Refining a minibinder against 2-C-methyl-D-erythritol 2,4-cyclodiphosphate synthase

The binder covered a patch of helices and loops on bacterial 2-C-methyl-D-erythritol 2,4-cyclodiphosphate synthase, where nonpolar side chains lay among acidic, basic and other polar ones. All structures and binding outcomes described here were computed, and none was measured.

Target sequence: MFRIGLGKDLHKLATGRKFLLGGVELPFEKGEAGHSDGDVLAHALADALLGAAGLADIGELFPPADPAWKDADSMKLLGISWNKAREAGWRIVNIDCVITCEKPRILPFRDKICASLAGTLGVDKSAVFVKAKTNEGLGELGHSEAVEALVVCLLERDDT

Starting binder, 88 residues: GVSEKDVRRYERAFEKALKKGIIALMIATNDLANIYAKFYGKGSREFREKAEAMVEVAVRALDEKEKKSKLPARSFRLYKSTIRSVLH

The predicted pose of the binder on its target:
């Protein structure tokens, strides 16, 4: 059987924070503020995988009030989320991602981001694709005050 | 690869995490399971014995945290099943 998962996450960008996508640091004067290290892509992907498996959303699995969110490595949280779906018998068919931000430029880092995500998930790099777009200068996204990730995944499991 | 010193370091981190929150415990449990898998071999009797003992300790710690938590029982069932998934 096949299941589709969808994850969406948005974080403020603040000075003094690293800009992280899928565990890859990109050069920019701001980075994600919020829960954990702020890696918006790792969060959205974890949410997509958990949703496709019908297990939880990321906030149910990792309680927001837990002080360990502040220091958490989002790629470890992603790995934990995927282990749970994999233990239930799910396999990843593919993952497609959209990052919305004005800066930094994402395309030069796309291969590294895909490889980083694929490595954490134990899948071939070709299973993961990342796209980038601006918000056309509009709103918080268009003024480099926020970054957004939208992730879709397809999972497969034997019917028995 | 992974040395005996690495194993002991991750075991100590796990012991410290038992007294921390849910996320810290999940991370430390997952990290130690991965270290056990690398050091003993995931299919080995030693891995199974060590990892099962670790999971039992973590589950008991979650039972104690549940007594003091306002979160619903369903959340703790989710946390325990997540901890157990490291055995897969």

At the start, the binder's second helix lay against target F62, P63, A68, W69, L77 and I80, with hydrogen bonds to D66 and N83 and a salt bridge to K76. Its fourth helix and tail met target A56, E60, L61, P63, K84, R86 and E87. Each variant was made from the running best, initially this design, and compared with it. Replacement positions always refer to the binder.

Replacing N with D at position 30 left predicted affinity about the same. In the second helix, N30 had touched target I80 and hydrogen bonded to N83. The aspartate kept only the I80 contact, and binder D31 stopped packing against target K76. The bond to N83 therefore seemed dispensable, and the starting design stayed in place.

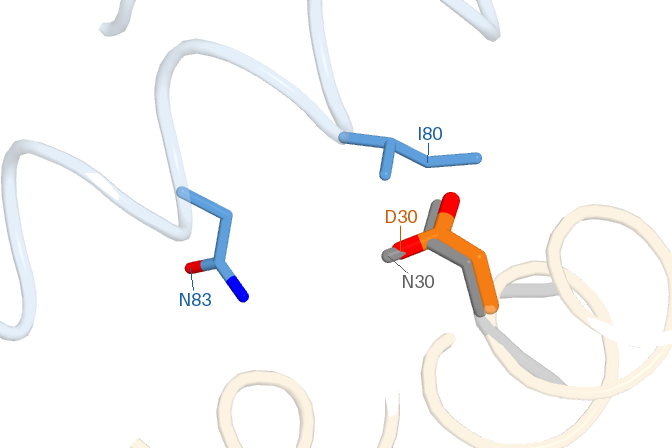
N to D at position 30 near target I80 and N83, with the old side chain gray, the new one orange and target residues blue. Each close-up shows one of several predicted models, with close polar atoms joined by dashes; only those that persist from model to model count as bonds in the text.

H to S at position 88 made no appreciable difference to predicted binding. This terminal histidine had rested against target R86 and E87, whereas the smaller serine reached only E87. Packing on R86 apparently contributed little, and the replacement was not kept.

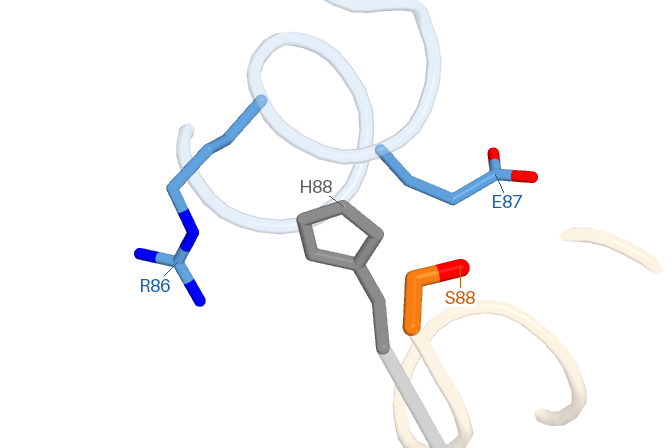
H to S at position 88, with target R86 and E87.

Together, Y to F at position 79 and T to L at position 82 were predicted to impair binding severely. In the fourth helix, Y79 had lain against target P63, and T82 against L61 and K84. Both replacements removed a hydroxyl, and leucine added bulk, but the variant could not be placed reliably on the target, so neither could be singled out. Both were dropped.

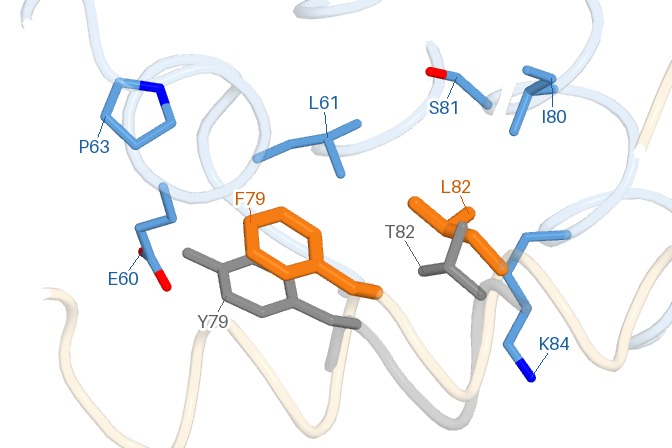
T to L at position 82 and Y to F at position 79, with target E60, L61, P63, I80, S81 and K84.

With N to W at position 30 and L to Y at position 71, predicted affinity increased. The tryptophan gave up the hydrogen bond to target N83 but spread across G79, I80 and N83. In a binder loop, Y71 settled against target P63, which leucine had only grazed. Binder S85 and H88 also gained hydrogen bonds to target N83 and R86, respectively. Broad rings probably covered these surfaces better, though the contribution of each was unresolved. This variant became the running best.

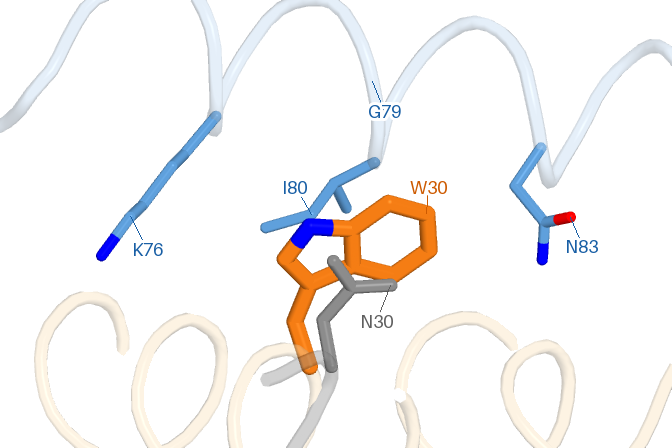
N to W at position 30, with target K76, G79, I80 and N83.

The combination of I to E at position 23, A to Y at position 24, Y to W at position 71 and L to Y at position 78 was computed to be highly unfavorable, and was discarded. No dependable binding arrangement emerged. I23 had nestled among target F62, P63, D66, A68 and W69, where a negative charge would plausibly be costly. The other replacements enlarged A24 near target A68, Y71 on P63, and L78 against A56, E60, L61 and K84, so crowding was also possible.

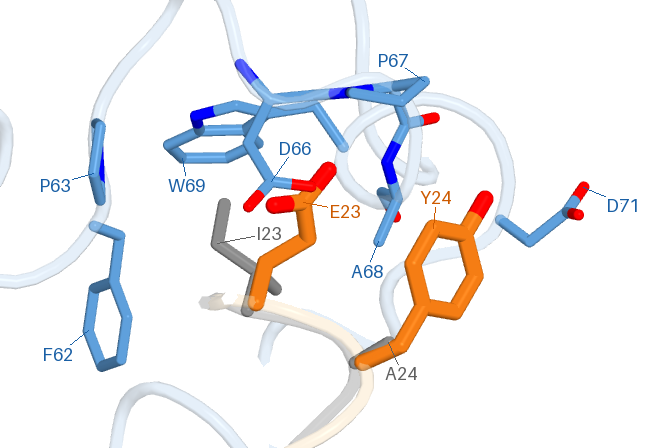
I to E at position 23 and A to Y at position 24, laid onto the earlier design's pose, with target F62, P63, D66, P67, A68, W69 and D71.

On its own, Y to W at position 79 was predicted to stabilize the complex. Tyrosine had touched only target P63. Tryptophan kept that contact, extended onto L61 and hydrogen bonded to the backbone of E60 and L61. A large ring carrying a hydrogen bond donor appeared to suit this site, even though binder I22 lost its packing on target P63 and T82 its hydrogen bond to target K84. W79 was carried forward.

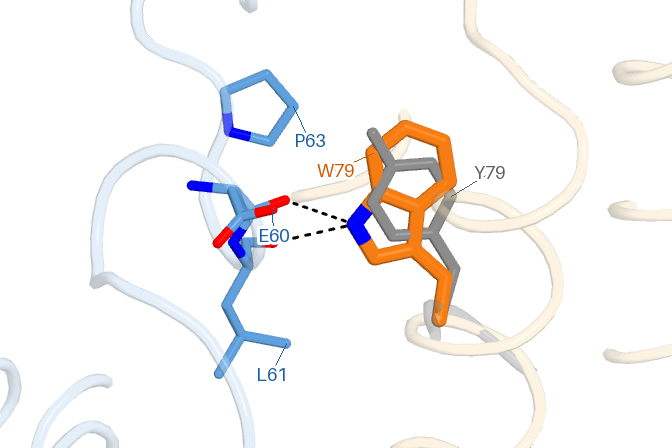
Y to W at position 79, with target E60, L61 and P63.

Changing V to F at position 86 was predicted to improve binding. Near the end of the fourth helix, valine had scarcely reached target N83, while phenylalanine packed against I80. Binder T82 also regained its hydrogen bond to target K84. The longer side chain probably helped by burying more nonpolar surface, and it joined the running best.

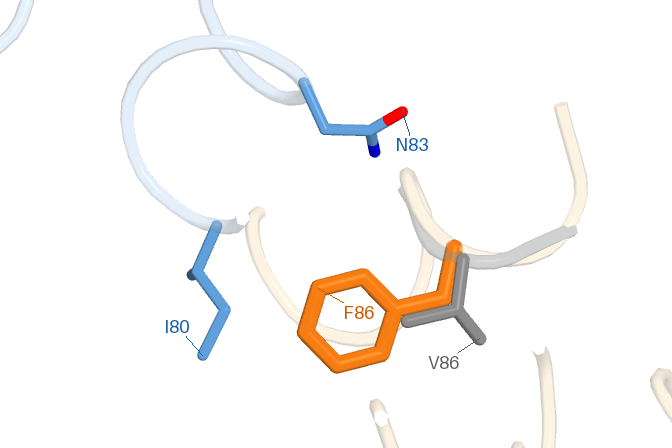
V to F at position 86, with target I80 and N83.

H to R at position 88 was computed to be roughly neutral. Arginine preserved the backbone hydrogen bond to target R86 and the contact with E87, adding a salt bridge to the latter. Charge pairs at a chain end may gain little because water competes for them. The running best retained histidine.

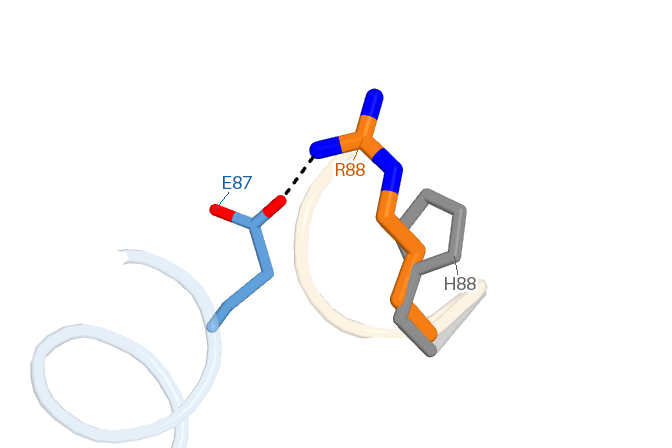
H to R at position 88, with target E87.

Predicted affinity hardly moved with A to G at position 58. This position lay in the third helix, and neither residue made lasting contact with the target. Glycine tends to weaken helices, but no cost was evident here, and alanine remained.

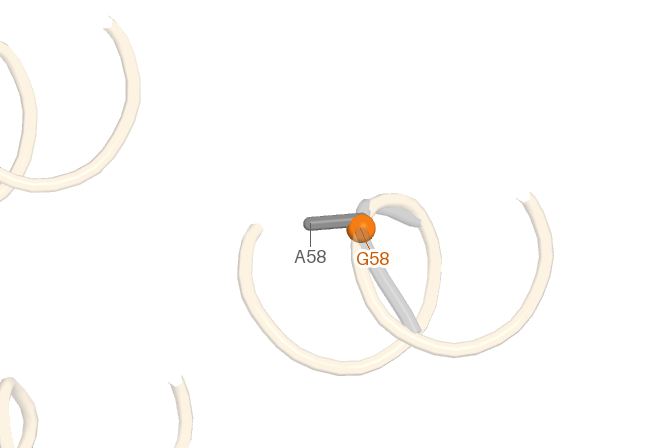
A to G at position 58, with no target residue close enough to be drawn.

L to F at position 78, S to W at position 81, S to H at position 85 and H to W at position 88 were jointly predicted to destabilize the complex greatly. L78 had fitted against target A56, E60, L61 and K84. S81 had hydrogen bonded to target K84, S85 to N83, and H88 to R86. Larger rings all along this face may have prevented a close approach, but the modelled placement was too uncertain to tell. None was adopted.

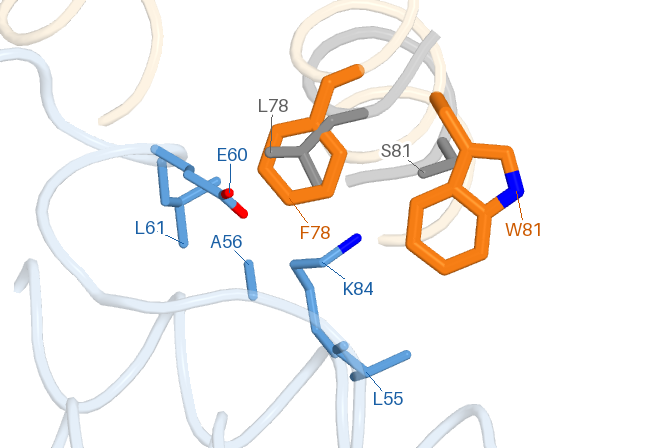
L to F at position 78 and S to W at position 81, with target L55, A56, E60, L61 and K84.

M to L at position 26 had little effect on predicted binding. From the second helix, methionine had touched target L61 and F62, while the shorter leucine touched only F62. Either nonpolar residue seemed adequate, and the running best was unchanged.

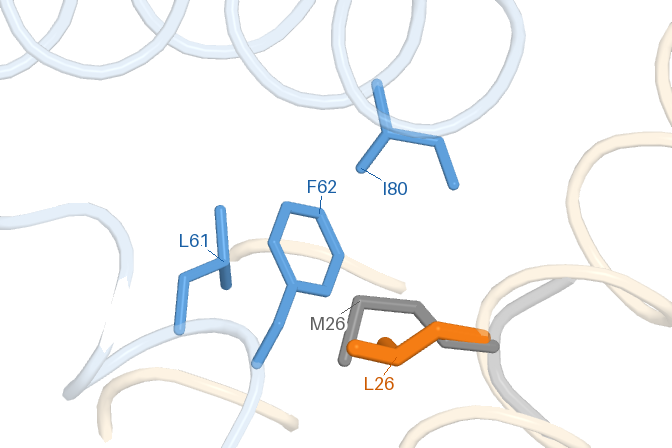
M to L at position 26, with target L61, F62 and I80.

Predicted affinity decreased with S to H at position 81. Both residues hydrogen bonded to target K84, so the contacts did not explain the loss. Space at this point on the fourth helix may have favored a small side chain, and serine was retained.

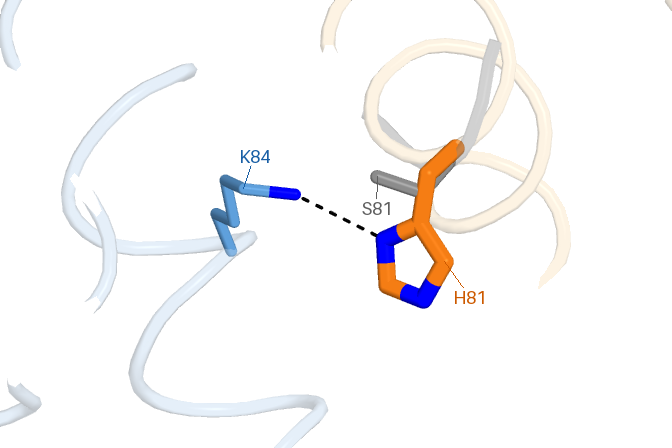
S to H at position 81, with target K84.

A variant with G to S at position 21, M to L at position 26, S to T at position 85 and H to R at position 88 was computed to be favorable. Glycine, just before the second helix, had only brushed target D66; serine hydrogen bonded to it and touched P67. T85 kept serine's contacts with target N83 and E87 and added packing on K84. L26 again touched only target F62, and R88 formed its salt bridge with E87 but lacked the backbone bond to R86. Since those two had been neutral alone, S21 or T85 plausibly helped, though neither was isolated. All four entered the running best.

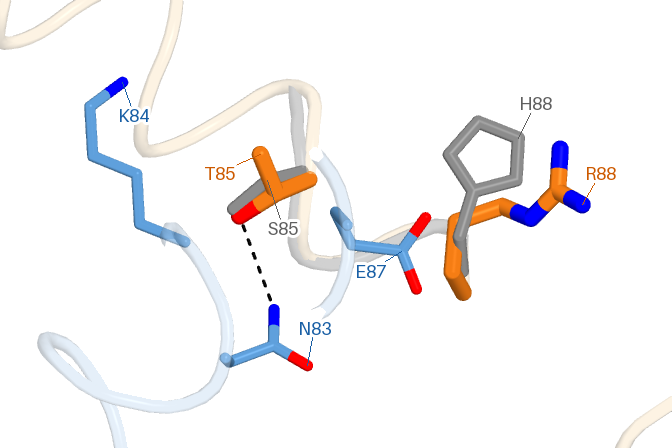
S to T at position 85 and H to R at position 88, with target N83, K84 and E87.

Predicted affinity fell sharply with W to D at position 30, W to L at position 79, T to S at position 85 and R to S at position 88. D30 held target I80 but lost G79 and N83. L79 touched L61 but lost P63 and the backbone hydrogen bonds. S85 no longer packed on K84, and S88 traded the E87 salt bridge for a hydrogen bond. New bonds from binder Y71 to the backbone of target G59 and E60 did not compensate. Removing both tryptophans was a likely cause, although the other replacements could have contributed. The variant was set aside.

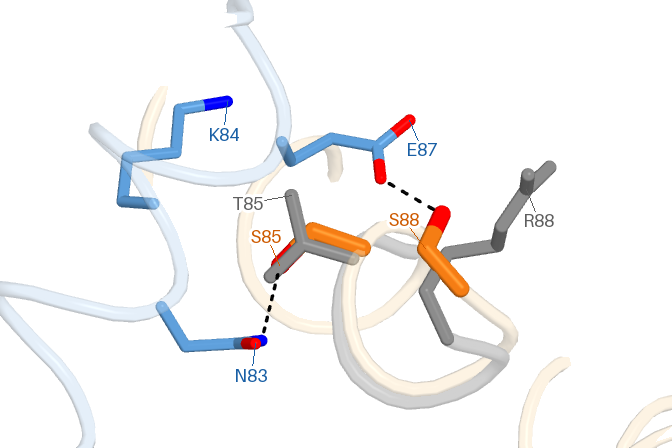
T to S at position 85 and R to S at position 88, with target N83, K84 and E87.

Combining I to V at position 22, Y to E at position 71, L to A at position 78 and T to N at position 82 was predicted to impair binding greatly. V22 kept the backbone bond to target D66 and gained contact with P63, but E71 scarcely met P63. A78 lost leucine's packing on target A56, E60 and L61, and N82 only skimmed I80 and K84. Binder W79, S81 and T85 also lost contacts, suggesting that the fourth helix had loosened as a whole. These replacements were not retained.

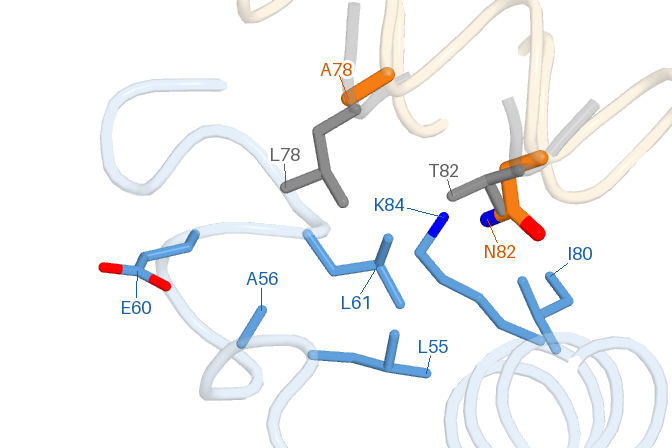
L to A at position 78 and T to N at position 82, with target L55, A56, E60, L61, I80 and K84.

The overall best design carried S21, L26, W30, Y71, W79, T85, F86 and R88. Its interface was modelled with confidence, and its predicted binding was far better than that of the starting design.

Final binder: GVSEKDVRRYERAFEKALKKSIIALLIATWDLANIYAKFYGKGSREFREKAEAMVEVAVRALDEKEKKSKYPARSFRLWKSTIRTFLR

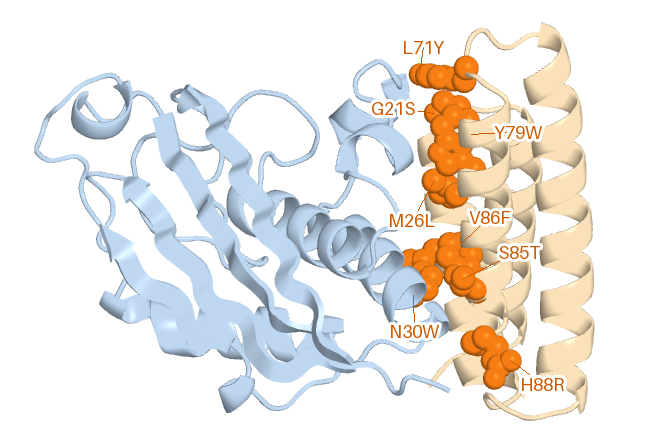
The whole final complex, with the target pale blue, the binder pale orange and side chains that differ from the start as orange spheres.

For this target, the predictions favored large aromatic binder residues on nonpolar patches: W79 over target L61 and P63, where it also bonded to the backbone, and F86 on I80. W30 across target G79, I80 and N83 and Y71 on P63 were favored as a pair. Aliphatic I23 and L78 carried much of the remaining packing, and position 26 accepted methionine or leucine against target F62.

Small polar residues suited binder positions 21, 81, 82 and 85, bonding to target D66, K84 and N83, while position 88 tolerated varied side chains. The predictions argued against histidine at 81. Less certainly, because the replacements came in groups, they also argued against a charge at 23, shrinking the tryptophans or L78, and crowding the fourth helix with several new rings at once.